The target is a tRNA(adenine(34)) deaminase from Acytosteliaceae, possibly a single domain of the full protein. The site combines a largely hydrophobic helical surface with neighbouring loops that carry polar and aromatic side chains. The binder is a 71-residue minibinder that meets it mainly through helices 2 and 4. All structures and binding outcomes are computed, and none is measured.

Target sequence: MNNDNNEIYFSKDIKELVGTEYGDIEKHSKFMKLALNEAKKALDEGEVPVGCVIVHNDIVIAAGSNKTNIKKNATRHAEIEALDSIYLSENASKFGGDKLLSDCKLYVTVEPCIMCAAVLQLAKINIVYFGCYNDKFGGNGSILPVHSIDCFERGHPYNCVSGVMKDQAIHLLQKFYFQENKKAPVPNKRKRIDPDQMINNQDNSSIDQPIDK

Starting binder: MSELEKRINKVMEKLGVNDEMLKFILVAGMIAYEDFAEELEDMDDEELEEALKEMVEDFQRLLKFLKGENQ

Predicted complex (target, then binder):
């Protein structure tokens, strides 16, 4: 329960916050550019192009890019990769203890999904800045406001600011989905059916069902 | 349906993951990407358990740190 009683844990576009520390477009774009570089690495590796940096006192202390395909592990989102680089390395002691990341800001190119939003609460992240929304799985407001719900005994809800270099984040996603579309009908996804049997069974066109709009 | 979700939850309980919030977090992350969810659906129960074991172990190491739990 927060003691300030109302929704002190907001989710707002950075343009709505101009004039506050949260709306310093120049500063936050500087760090978001670093997250976008991580997203470009993900794109070059055939991953959904999501990138992330974690910042303490204006110093980047961690970076991550989406690794779900390379590591064959659905939990390896950019945010989780960045957290691992802190907590599963020799740097863990620097940001451990009860306060964890309470003095840290996270910049990620796409709204954290529900899983990552919950993990960021547990990590006690101070605030999250993101580029574009994740309409399908977003946990900072699109599907569920996991960032603002006090649902963990040890966790800490957090504020989030959207729209930081949004167009660049969207552009990378569009490039990824364009590449996927060129490959989607490719799926010579192994022929499960002998060619002779395919004549009796005309379900071929539905195997590559409509591309999600 | 949520048949994959039920199978994943059953395997996670077998692996010792009984915390309902942790299960929710892991399931949400696993099904967030359509291509990966399809891969999991094609696995039999042993393949699914093997795949989830690695993910659970990786994630539990991080969560031990975040929760301050021993183990």
């Amino acid at each position: 329960m927060n003691n300030d009683n109302n929704e002190i844990y907001f989710s707002k576009d950075i343009k709505e916050l101009v004039g506050t520390e949260y709306g310093d477009i120049e500063k936050h774009s500087k760090f978001m550019k670093l997250a976008l570089n991580e997203a470009k690495k993900a794109l070059d590796e055939g991953e959904v192009p999501v990138g992330c940096v974690i910042v303490h006192n204006d110093i980047v202390i961690a970076a991550g890019s989406n690794k779900t395909n390379i590591k064959k592990n659905a939990t390896r989102h950019a945010e989780i990769e960045a957290l691992d680089s802190i907590y599963l390395s020799e740097n863990a002691s620097k940001f451990g203890g009860d306060k964890l990341l309470s003095d840290c800001k996270l910049y990620v190119t796409v709204e954290p999904c529900i899983m990552c939003a919950a993990v960021l609460q547990l990590a006690k992240i101070n605030i999250v800045y993101f580029g574009c929304y994740n309409d399908k799985f977003g946990g900072n407001g699109s599907i569920l406001p996991v960032h603002s719900i006090d649902c963990f005994e040890r966790g800490h809800p957090y504020n989030c600011v959207s729209g930081v270099m949004k167009d660049q984040a969207i552009h990378l996603l569009q490039k990824f989905y364009f590449q996927e579309n060129k490959k989607a009908p490719v799926p010579n996804k192994r022929k499960r059916i002998d060619p002779d049997q395919m004549i009796n069974n005309q379900d071929n066109s539905s195997i590559d069902q409509p591309i999600d709009k | 349906m949520s048949e994959l979700e039920k199978r994943i939850n059953k395997v996670m309980e077998k692996l010792g993951v009984n915390d309902e919030m942790l299960k929710f977090i892991l399931v949400a992350g696993m099904i967030a990407y359509e291509d990966f969810a399809e891969e999991l659906e094609d696995m039999d129960d042993e393949e699914l358990e093997e795949a989830l074991k690695e993910m659970v172990e990786d994630f539990q190491r991080l969560l031990k740190f975040l929760k301050g739990e021993n183990q």

Each candidate is made from the incumbent, the best design so far, and compared with it. The first carries F59Q, in helix 4, where the phenylalanine packs against target T75, I80, M115 and V119. Predicted binding shows no clear movement, and the starting design remains the incumbent. The glutamine keeps contact with target T75 and hydrogen-bonds to it, while the binder shifts and helix 2 rearranges its packing. These adjustments may offset the lost hydrophobic contacts.

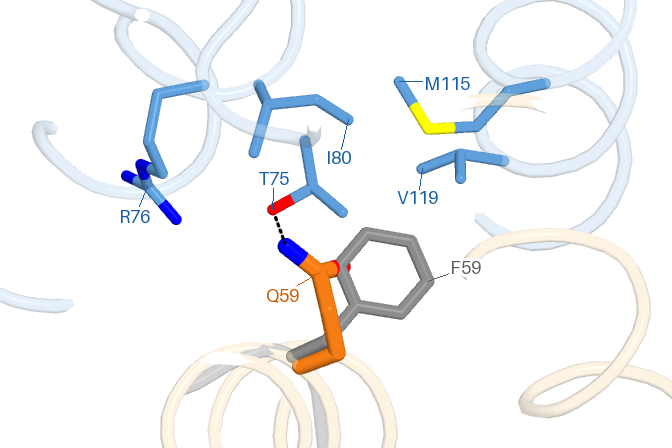
F59Q beside target T75, I80, M115 and V119, with the old side chain in gray, the new one in orange and target residues in blue. Throughout, dashed lines are the polar contacts of just the one model drawn; a bond that most other predictions lack is treated as absent in the text.

The next candidate pairs A28Q and I31T in helix 2, where the alanine rests on target I114 and the isoleucine only grazes target F137. When both are introduced, predicted binding improves greatly, and this design becomes the incumbent. The new side chains keep the same partners. Elsewhere, binder M30 gains target T75, binder F36 gains target T68 and N69, and binder M21 loses target F152. The binder may sit better against the loops, but neither mutation can be credited alone.

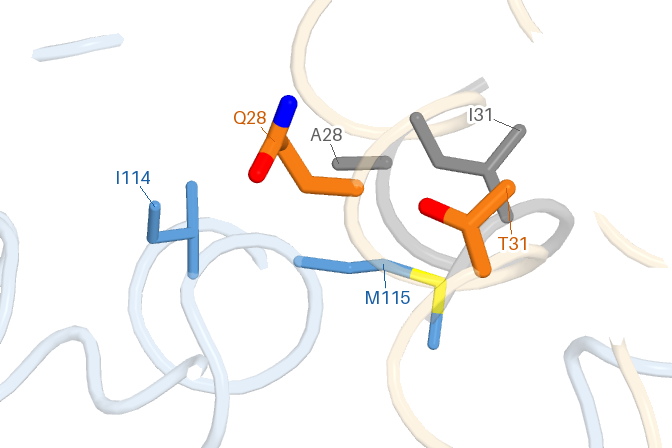
A28Q and I31T with target I114 and M115.

L40I alters a helix 3 leucine that lies just within reach of target A74. The prediction is flat, and the mutation is not kept. The isoleucine has no stable target contact. Binder Y33 gains a hydrogen bond to target N134, while binder F36 loses some loop packing and binder E34 loses a salt bridge to target K136, changes that apparently roughly cancel.

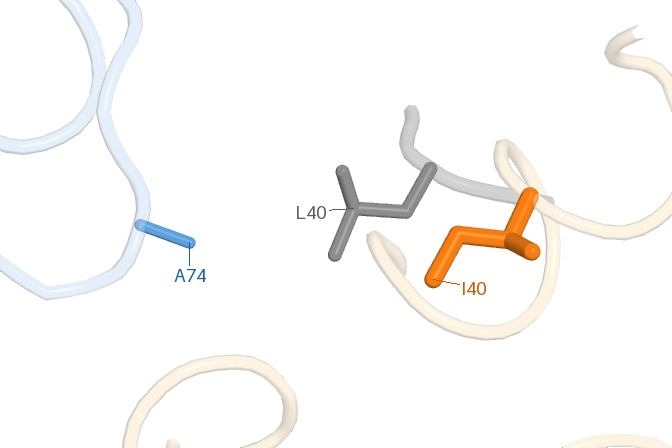
L40I near target A74.

L63R places a charge in helix 4, where the leucine brushes target L122. Predicted binding moves downward, so the incumbent stands. The arginine also only brushes that residue, and although binder A32 gains target C113, the salt bridge from binder E34 to target K136 disappears. An unpaired charge beside a hydrophobic surface is a plausible cost.

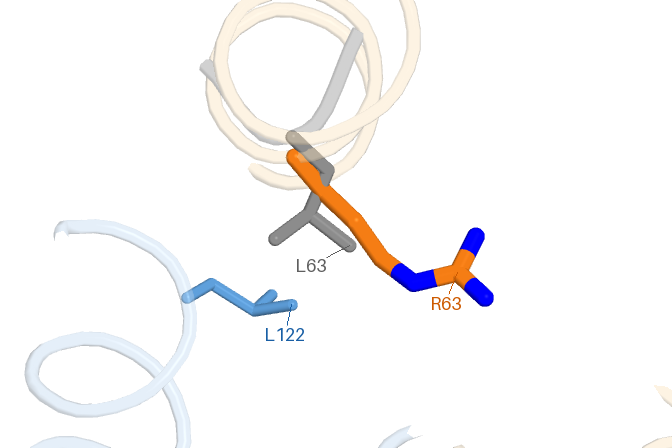
L63R near target L122.

F65R replaces a helix 4 phenylalanine that packs on target Y87 and A92. With this mutation, modelled binding improves, and the candidate becomes the incumbent. The arginine forms a salt bridge with target D84 and lies against target Y87 and L88. It probably suits this position because its aliphatic stem preserves packing while its charged tip reaches an acidic partner. Binder Y33 also picks up target N66.

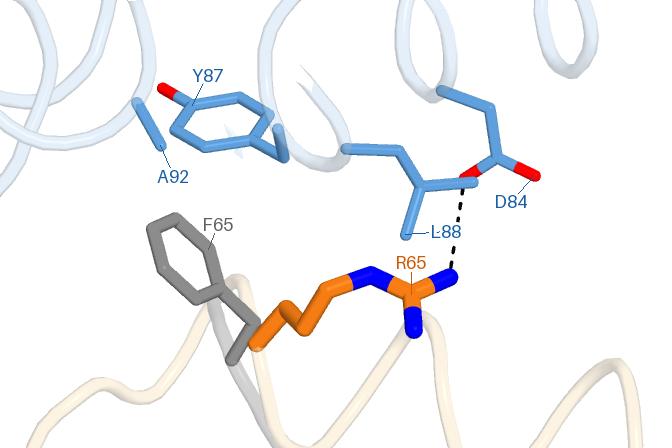
F65R with target D84, Y87, L88 and A92.

A32V enlarges a helix 2 alanine that contacts target F137. The computed result is flat, and alanine stays. The valine adds packing on target H77, but binder D35 loses its hydrogen bond to target N69. There appears to be room for the extra bulk, with no net benefit.

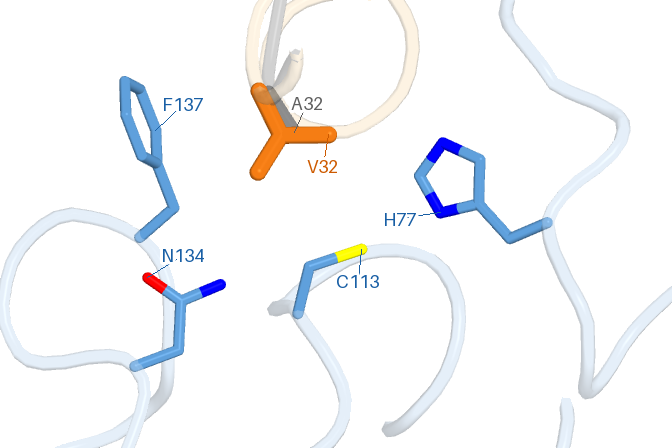
A32V with target H77, C113, N134 and F137.

F24Q changes the helix 2 phenylalanine that sits on target I114 and L144. The direction for predicted binding is downward, and the mutation is dropped. The glutamine makes no lasting contact with the target. The likely reason is that a flexible, polar side chain cannot cover these aliphatic residues as the ring does.

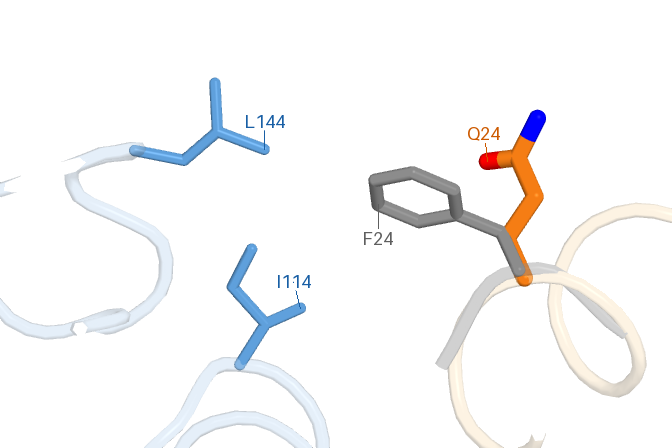
F24Q beside target I114 and L144.

L66V shortens a helix 4 leucine that packs against target Y87 and A123. Once it is introduced, predicted binding is improved, and the mutation is carried forward. The valine keeps both partners and adds target L122. A compact, branched side chain may fit this hydrophobic patch more closely.

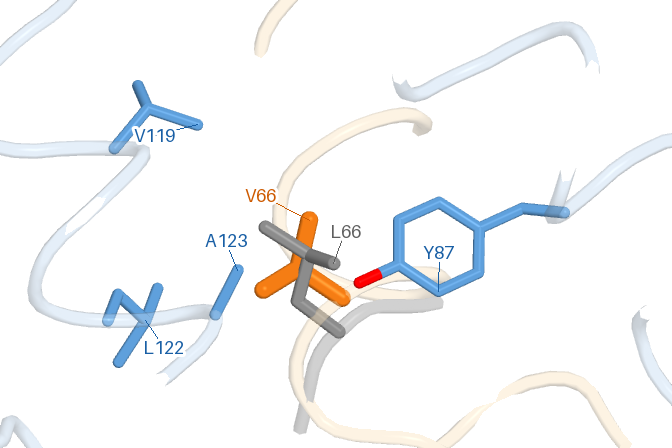
L66V with target Y87, V119, L122 and A123.

F59Q is now tested on the current incumbent, in which the phenylalanine contacts target T75, M115 and V119. Predicted binding falls sharply, and the candidate is set aside. No reliable bound arrangement emerges, so new contacts cannot be assigned. The starting design tolerated this mutation with a shift in position, and the present interface may be less able to make that adjustment. Tolerance in one background need not transfer to another.

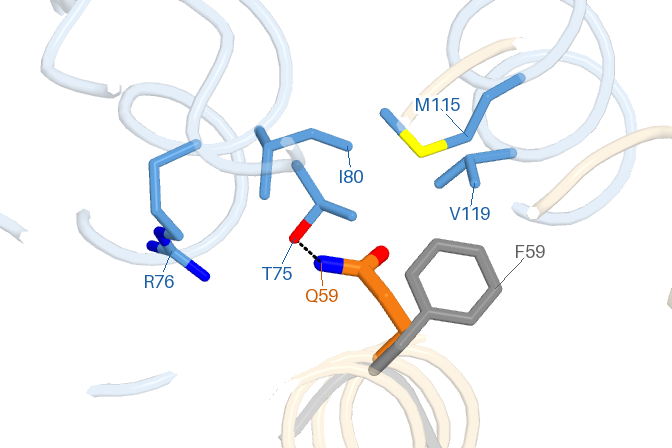
F59Q with target T75, R76, I80, M115 and V119.

M30I affects helix 2, where the methionine lies on target A74 and T75. Modelled binding shows no real change, and methionine is retained. The isoleucine touches only A74 of that pair, while binder Y33 gains target T68. Either hydrophobic side chain seems adequate here.

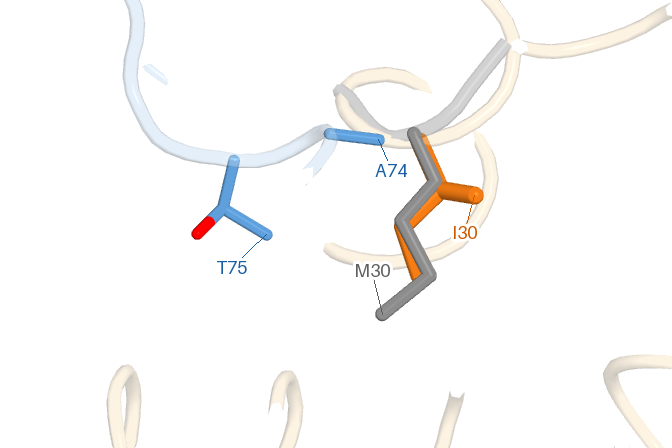
M30I beside target A74 and T75.

L62F puts a ring in helix 4, where the leucine meets target I80 and D84. Predicted binding is left essentially unchanged, and the incumbent holds. The phenylalanine keeps those contacts and extends to target L83, Y87 and V119. The contacts do not explain why this broader packing brings no gain.

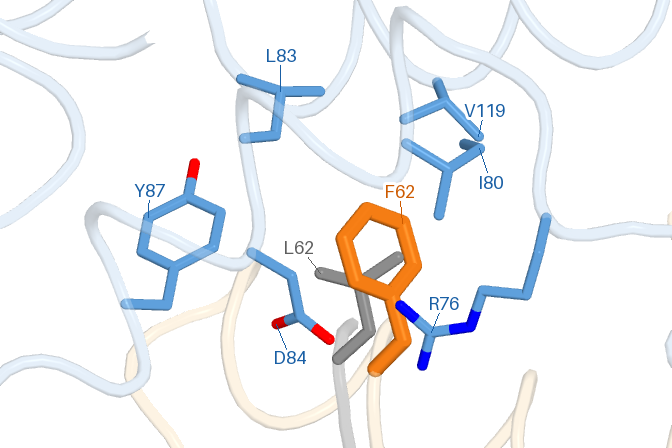
L62F with target I80, L83, D84, Y87 and V119.

V11A trims a helix 1 valine that has no persistent contact with the target. The prediction is flat, and the mutation is not adopted. The alanine likewise makes no stable contact, consistent with a position outside the interface.

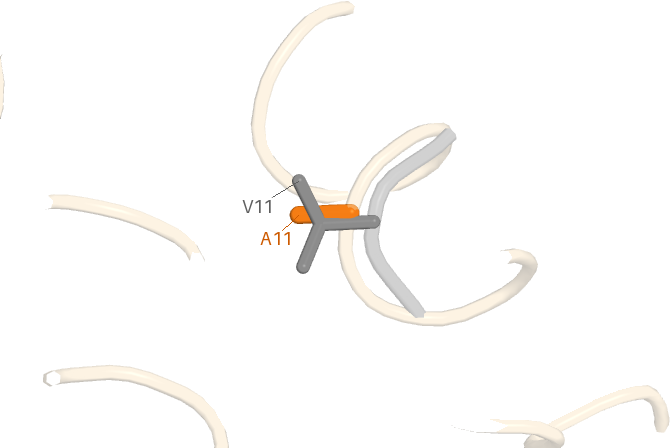
V11A, with no target residue close enough to be drawn.

Y33V replaces the tyrosine in the loop after helix 2, which packs against target V48, V50, N66 and H77. Predicted binding moves downward, and tyrosine stays. The valine leaves all of these partners and touches target T68 and A74 instead. Nearby, binder D35 loses its hydrogen bond to target N69, and binder M30 and F36 lose some packing. Valine is probably too short to fill the space the ring occupies.

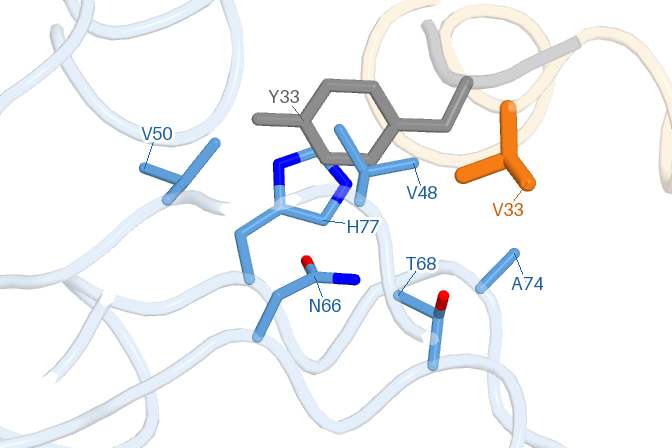
Y33V with target V48, V50, N66, T68, A74 and H77.

Another candidate combines Y33I with F59L, replacing the tyrosine on target V48, V50, N66 and H77 and the phenylalanine on target T75, M115 and V119. Together they greatly weaken predicted binding, and neither is kept. The complex cannot be modelled with confidence. Both mutations exchange a ring for a smaller aliphatic group, which plausibly leaves gaps in both places, but their effects cannot be separated.

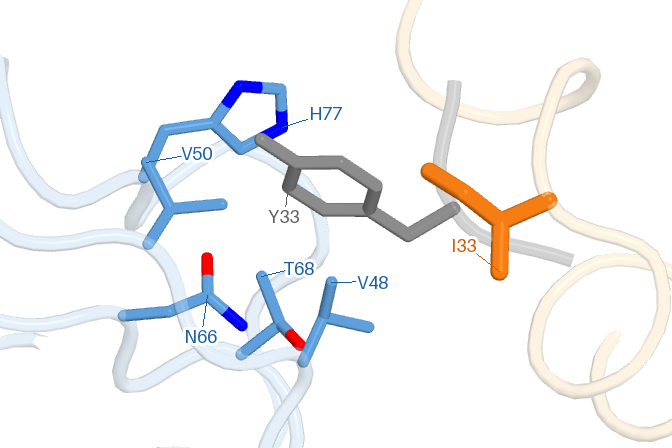
Y33I laid onto the earlier design's pose, with target V48, V50, N66, T68 and H77.

L26Y changes a helix 2 leucine that makes only slight contact with target T75. Computed binding is sharply down, and the mutation is discarded. The tyrosine finds no stable partner on the target, and the small contact changes elsewhere do not account for the loss. The larger ring may disturb the binder's own packing.

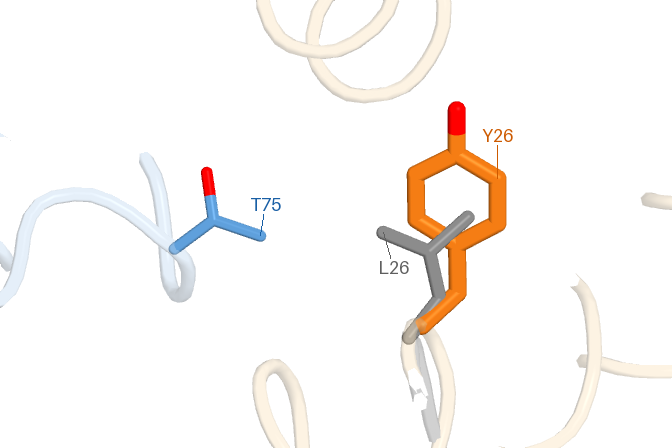
L26Y near target T75.

M21N makes a helix 2 position polar, where the incumbent's methionine only skims target C151. Predicted binding stays about level, and the incumbent is unchanged. The asparagine is just as loosely associated with that residue, suggesting that this edge of the interface contributes little.

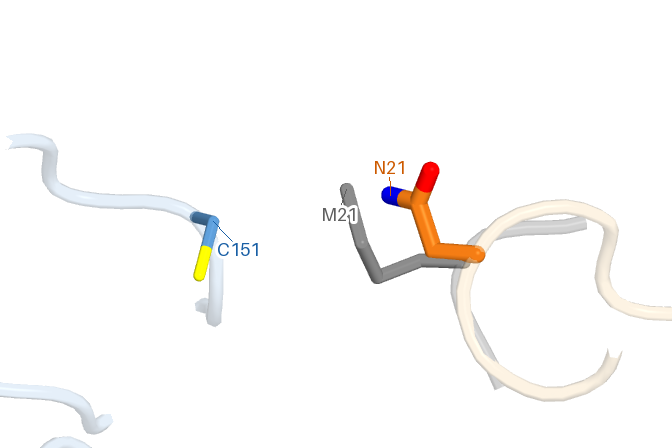
M21N near target C151.

The best design overall carries A28Q, I31T, F65R and L66V. Its interface is modelled with confidence, and its predicted binding is far better than that of the starting design.

Final binder: MSELEKRINKVMEKLGVNDEMLKFILVQGMTAYEDFAEELEDMDDEELEEALKEMVEDFQRLLKRVKGENQ

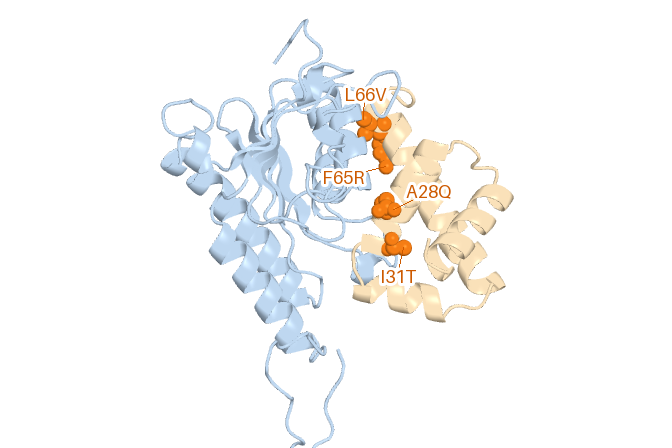
The whole final complex, with the target in pale blue, the binder in pale orange and the side chains that differ from the start as orange spheres.

The predictions favor a binder that keeps aromatic side chains at the main packing positions: F24 on target I114 and L144, Y33 against target V48, V50, N66 and H77, and, in the improved background, F59 on target T75, M115 and V119. Near the end of helix 4, they favor arginine at binder position 65, paired with target D84, and a compact valine at 66 against target Y87, L122 and A123. Binder Q28 and T31 are favored as a pair. In the final model, binder I25 and F36 add packing, while binder D35, E39 and D58 make polar contacts with target N69, K72, N73 and R76, although none of these positions is varied.

The predictions disfavor glutamine at binder position 24 or, in the improved design, at 59, as well as a short side chain at 33, arginine at 63 and tyrosine at 26. Binder positions 11, 21, 30, 32, 40 and 62 tolerate the substitutions tried, and the added contacts at 32 and 62 bring no predicted gain.